The starting design was a 122-residue nanobody that had no reliably predicted way of sitting on its target, a carrier domain-containing protein from Bacteroidales.

Target sequence: METKVLDILKDVFELDVVDESCSQENCAAWDSMGQLNLVAELEDIFDVSLEPEEIGSMKSYEDIVRILKSKGVE

Starting nanobody: EVQLVESGGGLVQPGRSLTLSCAASGFISSNDWFGWYRQAPGKQRELVALIIDELGFYADSVKGRFTISRDNAKNSIYLQMNSLRPEDTALYYCAKVDRRRVLRPGESYDYWGQGTQVTVSS

All structures and binding effects here were computed, and would need experiments to confirm them. Each round was compared with the parent, meaning the best design up to that point. Residues are numbered sequentially along each chain, not by an antibody scheme.

## Round 1: L103F and G106E

With L103F and G106E in the binder's CDR3 loop, predicted binding was stronger than at the start. The nanobody now had a defined position, with its Phe103 against target Met33, Leu36 and Asn37, while its Glu106 made no lasting contact. An aromatic ring plausibly suited that largely hydrophobic stretch of helix, but neither substitution could claim the gain alone. Both were carried forward.

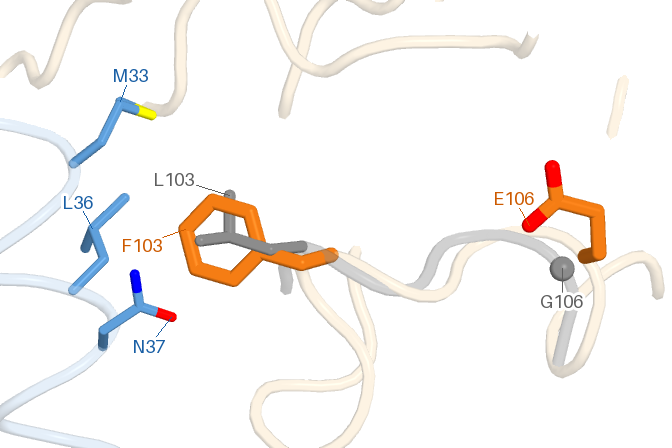
L103F and G106E with target Met33, Leu36 and Asn37, showing old side chains in gray, new ones in orange and target residues in blue. Each close-up shows one of several predicted models, with close polar atoms joined by dashes; the text goes by what most predictions agree on, which may be fewer bonds.

## Round 2: I52L and Y58Q

Once I52L and Y58Q were in CDR2, expected affinity was far lower. In the parent, binder Ile52 rested on target Pro52, and the backbone of binder Tyr58 hydrogen-bonded to target Ser32. The variant could not be placed with confidence, leaving it unclear whether the altered branching or the lost ring mattered more. The parent stayed.

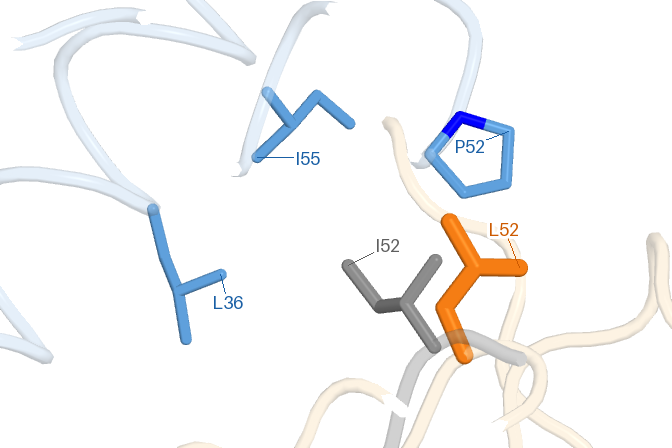
I52L with target Leu36, Pro52 and Ile55.

## Round 3: I52F, D53I, L55K and F103Y

Owing to I52F, D53I, L55K and F103Y, the modelled complex weakened sharply. Binder Ile52, Asp53 and Leu55 had all leaned on target Pro52, so changing their size or charge together may have spoiled that fit. Binder Tyr103 also added a hydroxyl to a ring that had lain on a greasy patch. No dependable arrangement emerged, and the set was dropped.

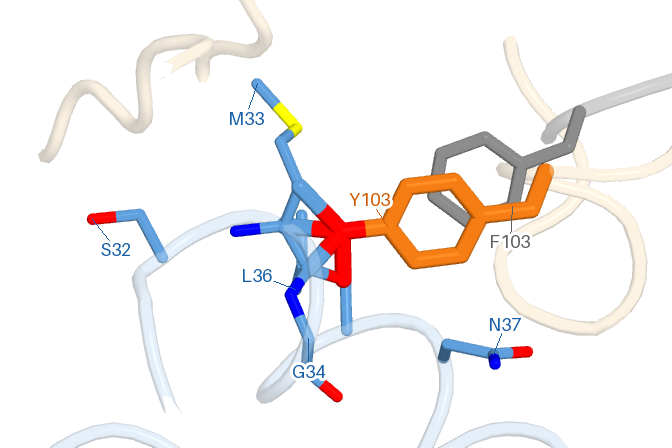
F103Y with target Ser32, Met33, Gly34, Leu36 and Asn37.

## Round 4: F57S and A59R

The binder was changed by F57S and A59R, and what followed was a large predicted loss of binding. Its Phe57 had covered target Ser32, Gln35, Leu36 and Ile55, while its Ala59 only grazed target Met33. Serine offers little of a ring's surface, and arginine needs much more room than alanine. Either could explain why the variant found no settled position, and neither was kept.

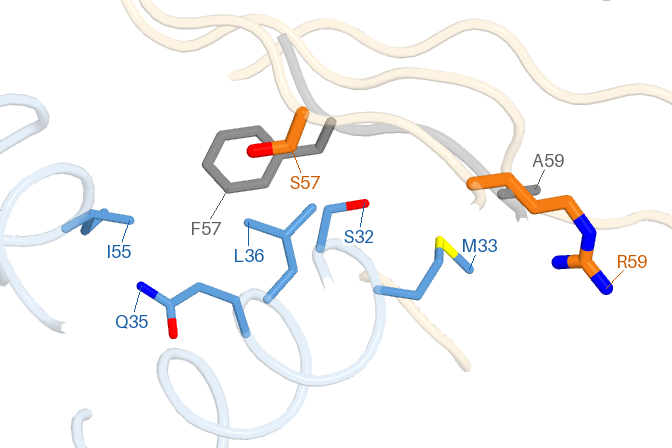
F57S and A59R with target Ser32, Met33, Gln35, Leu36 and Ile55.

## Round 5: I52R, L55F and F103L

In the variant carrying I52R, L55F and F103L, the computed hold on the target was far weaker than the parent's. Two aliphatic binder residues beside target Pro52 became bulkier, one of them charged, and the ring facing target Met33, Leu36 and Asn37 was removed. Crowding at the proline was a possible cause, though the structure was too uncertain to show it. The parent was retained.

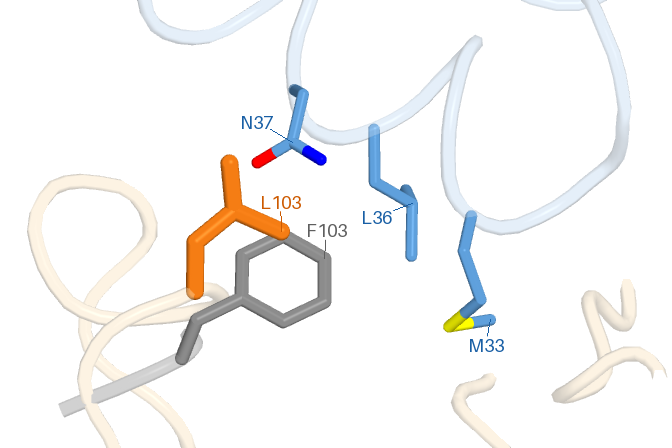
F103L, with the variant laid onto the parent's pose, beside target Met33, Leu36 and Asn37.

## Round 6: F57L and Y58F

With F57L and Y58F in the sequence, predicted affinity fell steeply. Leucine kept binder position 57 hydrophobic but gave up the flat ring that had spanned four target residues. Binder position 58 lost only a hydroxyl, and its bond to target Ser32 had come from the backbone. That made F57L the likelier cause, although the pair yielded no trustworthy structure to check. Both were discarded.

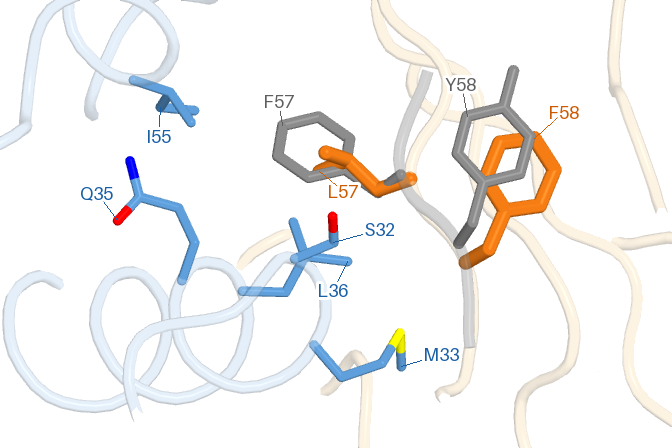
F57L and Y58F with target Ser32, Met33, Gln35, Leu36 and Ile55.

## Round 7: D53Q and F103Y

D53Q and F103Y together greatly weakened the predicted complex. Glutamine put a longer, neutral side chain where binder Asp53 had met target Pro52, and tyrosine added a polar tip where binder Phe103 had met target Met33, Leu36 and Asn37. Either site might have lacked room for the extra atoms. The nanobody lost its defined placement, and the parent stood.

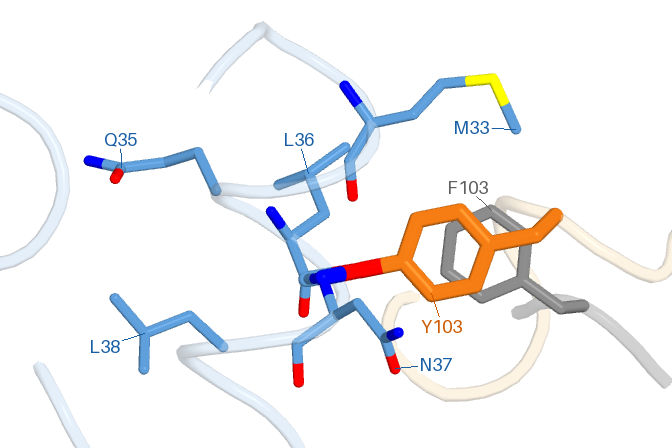
F103Y with target Met33, Gln35, Leu36, Asn37 and Leu38.

## Round 8: W33Y, D53G, Y109D and D110N

The binder received W33Y, D53G, Y109D and D110N, and predicted binding improved. Its Trp33 had pressed on target Ile55, whereas Tyr33 only brushed target Val39 and Ile55. Binder Gly53 likewise touched target Pro52 more lightly than aspartate had. Binder positions 109 and 110 made no stable contact before or after.

New contacts appeared elsewhere: binder Asn31 settled against target Pro52, and binder Ile52 and Leu55 against target Ile55. Smaller side chains may have let their neighbours move closer, though no substitution was isolated. All four entered the new parent.

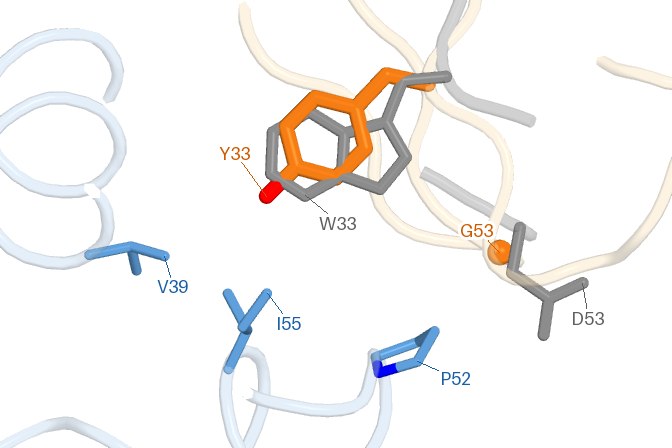
W33Y and D53G with target Val39, Pro52 and Ile55.

## Round 9: G53M

In the G53M variant, modelled binding was far weaker than in the parent. Binder Gly53 had just reached target Pro52, and with methionine there no convincing complex formed. The long side chain may have crowded the target or strained the loop. The shorter aspartate had been accommodated earlier, suggesting limited room rather than an absolute need for glycine. Gly53 stayed.

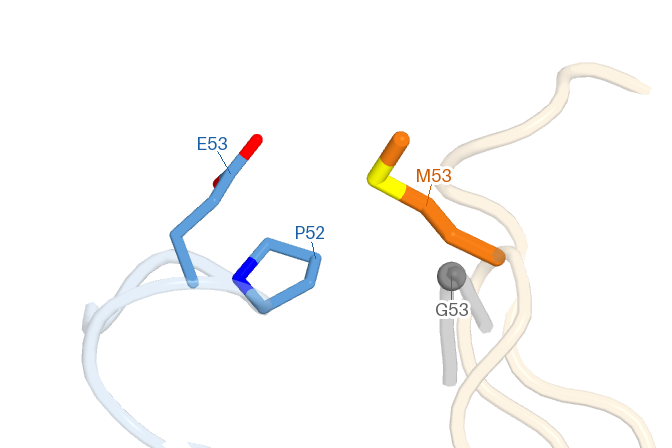
G53M with target Pro52 and Glu53.

## Round 10: Y58H

Once Y58H was in place, expected affinity was about the same. Binder His58 kept the hydrogen bond to target Ser32, as a bond made through the backbone can survive a change of side chain. Binder Ile52 lost its contact with target Ile55 at little apparent cost. With no clear gain, the parent kept Tyr58.

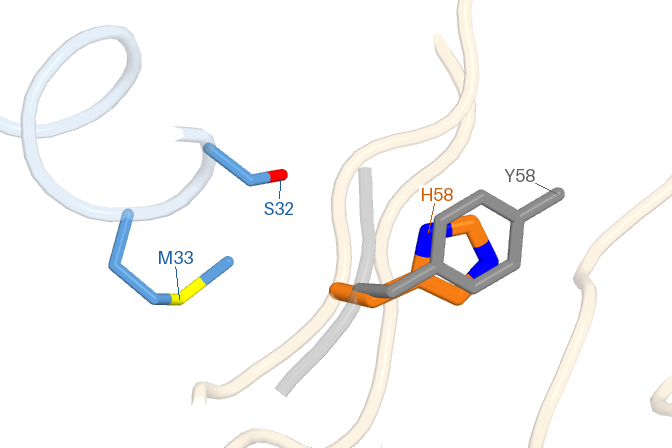
Y58H with target Ser32 and Met33.

## Round 11: L50F and R100K

Owing to L50F and R100K, the computed complex weakened. Binder Phe50 lay against target Leu36, as leucine had. Binder Lys100 reached target Asp44, where arginine had lacked a regular partner, and binder Val102 gained a contact with target Leu36. The contacts did not explain the loss, a reminder that touching more need not mean fitting better. Neither substitution was kept.

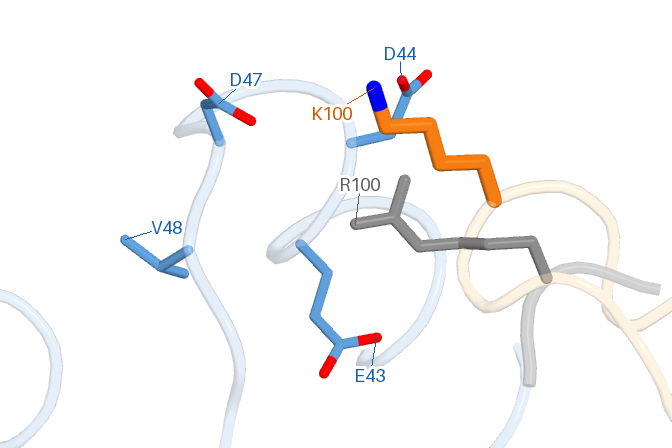
R100K with target Glu43, Asp44, Asp47 and Val48.

## Round 12: L50I, L55V, F57R and R100S

The binder was altered by L50I, L55V, F57R and R100S, and predicted binding was severely impaired. Three of its hydrophobic contacts were changed at once: Leu50 on target Leu36, Leu55 on target Ile55 and Gly56, and Phe57 on target Ser32, Gln35 and Leu36. Trading the ring for a charge was a plausible cause, but the variant had no reliable placement to confirm that. The parent remained.

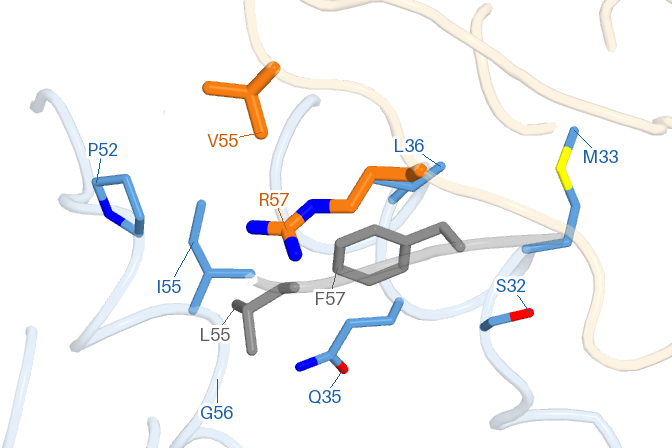
F57R and L55V with target Ser32, Gln35, Leu36, Pro52, Ile55 and Gly56.

## Round 13: F57L

With F57L alone, the predicted association was far weaker than the parent's. Replacing the binder's ring over target Ser32, Gln35 and Leu36 was enough to leave the nanobody without a defined position. Hydrophobicity by itself apparently fell short here, and the site seemed to need phenylalanine's broad, flat face. That reading also fitted the losses in variants carrying serine or arginine. Phe57 was retained.

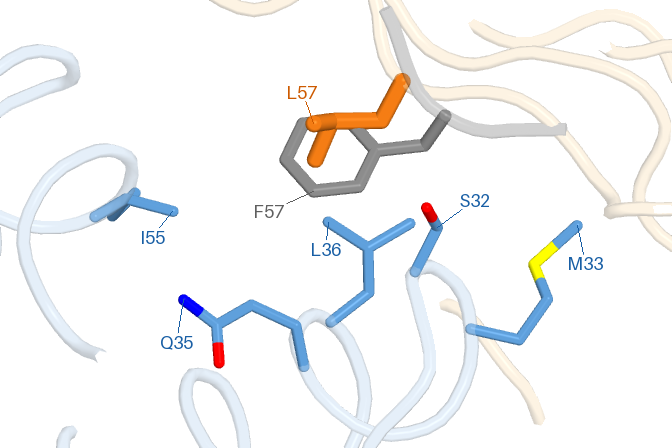
F57L with target Ser32, Met33, Gln35, Leu36 and Ile55.

## Round 14: F34M, I52V and S108G

Once F34M, I52V and S108G were in the sequence, computed affinity was higher. Binder Val52, one carbon smaller than isoleucine, still sat on target Pro52 but no longer on target Ile55. Binder positions 34 and 108 had no persistent target contact in either form. The contacts offered no clear reason for the gain, which may have come from changes in loop shape. All three were carried forward.

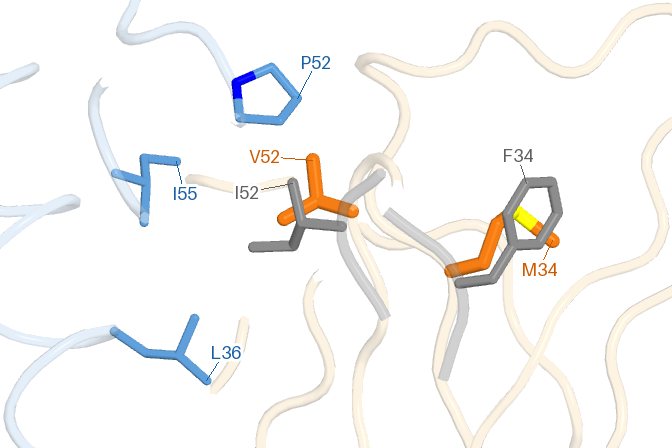
I52V and F34M with target Leu36, Pro52 and Ile55.

## Round 15: N31S and R99M

As a result of N31S and R99M, the modelled complex weakened. Binder Asn31 had hydrogen-bonded to target Glu51 and rested on target Pro52, but the shorter serine scarcely reached either. Binder Arg99 had formed a salt bridge with target Glu43 and a hydrogen bond to the backbone of target Leu50. Methionine lay instead against target Leu36, Val39 and Ala40. That nonpolar packing apparently did not repay the lost polar bonds, and the pair was dropped.

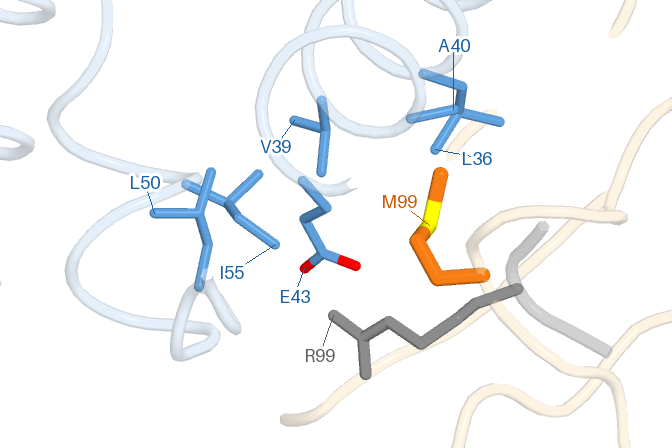
R99M with target Leu36, Val39, Ala40, Glu43 and Leu50.

## Round 16: R101Y

The binder was changed by R101Y, and what followed was a predicted gain in binding. Neither arginine nor tyrosine at this CDR3 position touched the target consistently, so direct contacts did not account for it. Removing one of three consecutive arginines might have eased charge repulsion within the loop. Tyr101 became part of the parent.

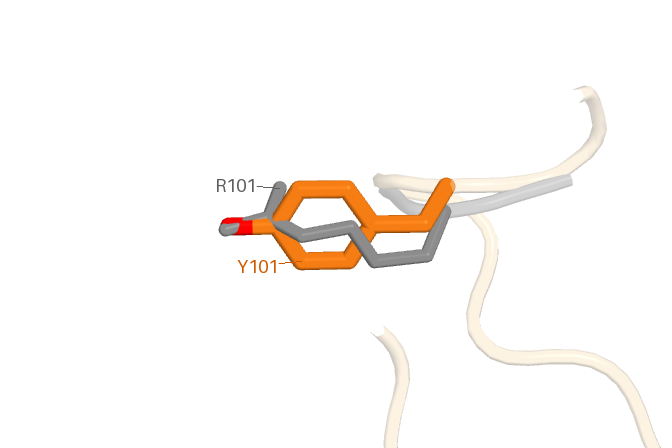
R101Y, with no target residue close enough to be drawn.

## Round 17: F103L

In the F103L variant, predicted binding was about as strong as in the parent. Binder Leu103 kept the contact with target Met33 but lost those the ring had made with target Leu36 and Asn37. In this background the ring was evidently dispensable, which cautioned against crediting it alone for round 1 or blaming its removal for round 5. The parent kept Phe103.

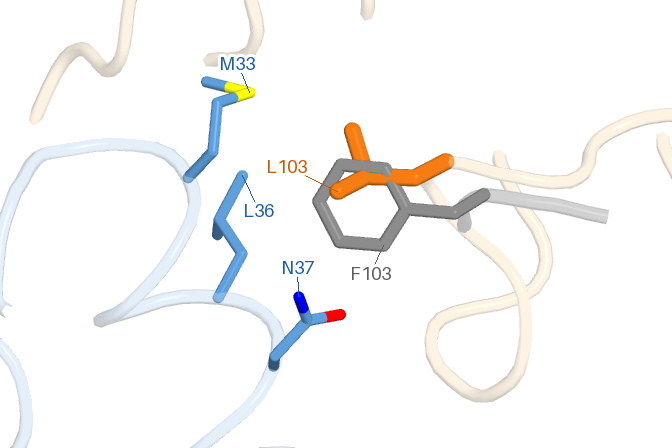
F103L with target Met33, Leu36 and Asn37.

## The final design

The best design came from round 16 and carried W33Y, F34M, I52V, D53G, R101Y, L103F, G106E, S108G, Y109D and D110N. It was predicted to bind far better than the start, with moderate confidence in the modelled interface.

Final sequence: EVQLVESGGGLVQPGRSLTLSCAASGFISSNDYMGWYRQAPGKQRELVALIVGELGFYADSVKGRFTISRDNAKNSIYLQMNSLRPEDTALYYCAKVDRRYVFRPEEGDNYWGQGTQVTVSS

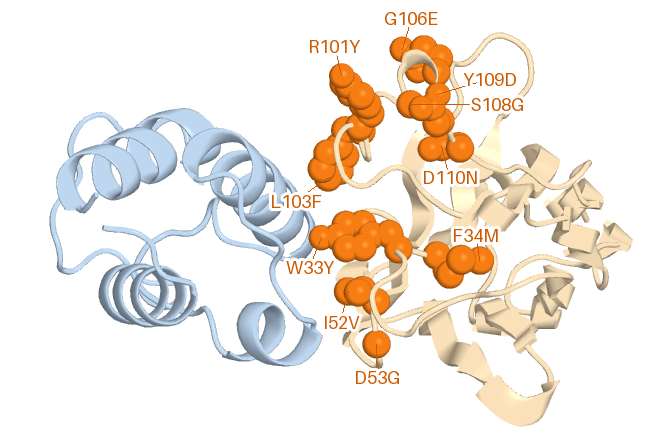
The whole final complex, with the target in pale blue, the binder in pale orange and side chains that differ from the start as orange spheres.

## What this target wants

The predictions favored hydrophobic cover for the helical surface around target Met33 and Leu36. Binder Phe57 was the clearest requirement, since every variant that replaced it fared far worse. Binder Leu47 and Leu50 added nonpolar packing, and position 103 accepted phenylalanine or leucine in the final background. Both variants with tyrosine there did badly, though each carried other substitutions.

Around target Pro52, the models favored aliphatic binder residues, Val52 and Leu55, with something small at position 53. They also favored keeping the polar links from binder Asn31 to target Glu51 and from binder Arg99 to target Glu43 and the Leu50 backbone, although these were only changed together. Binder position 58 held target Ser32 through its backbone with either tyrosine or histidine. Binder Asp60 sat near the like charge of target Asp31, a possible weakness that went untested.

The predictions argued against removing the ring at binder position 57, putting a long side chain at 53, or trading those polar links for extra hydrophobic contact.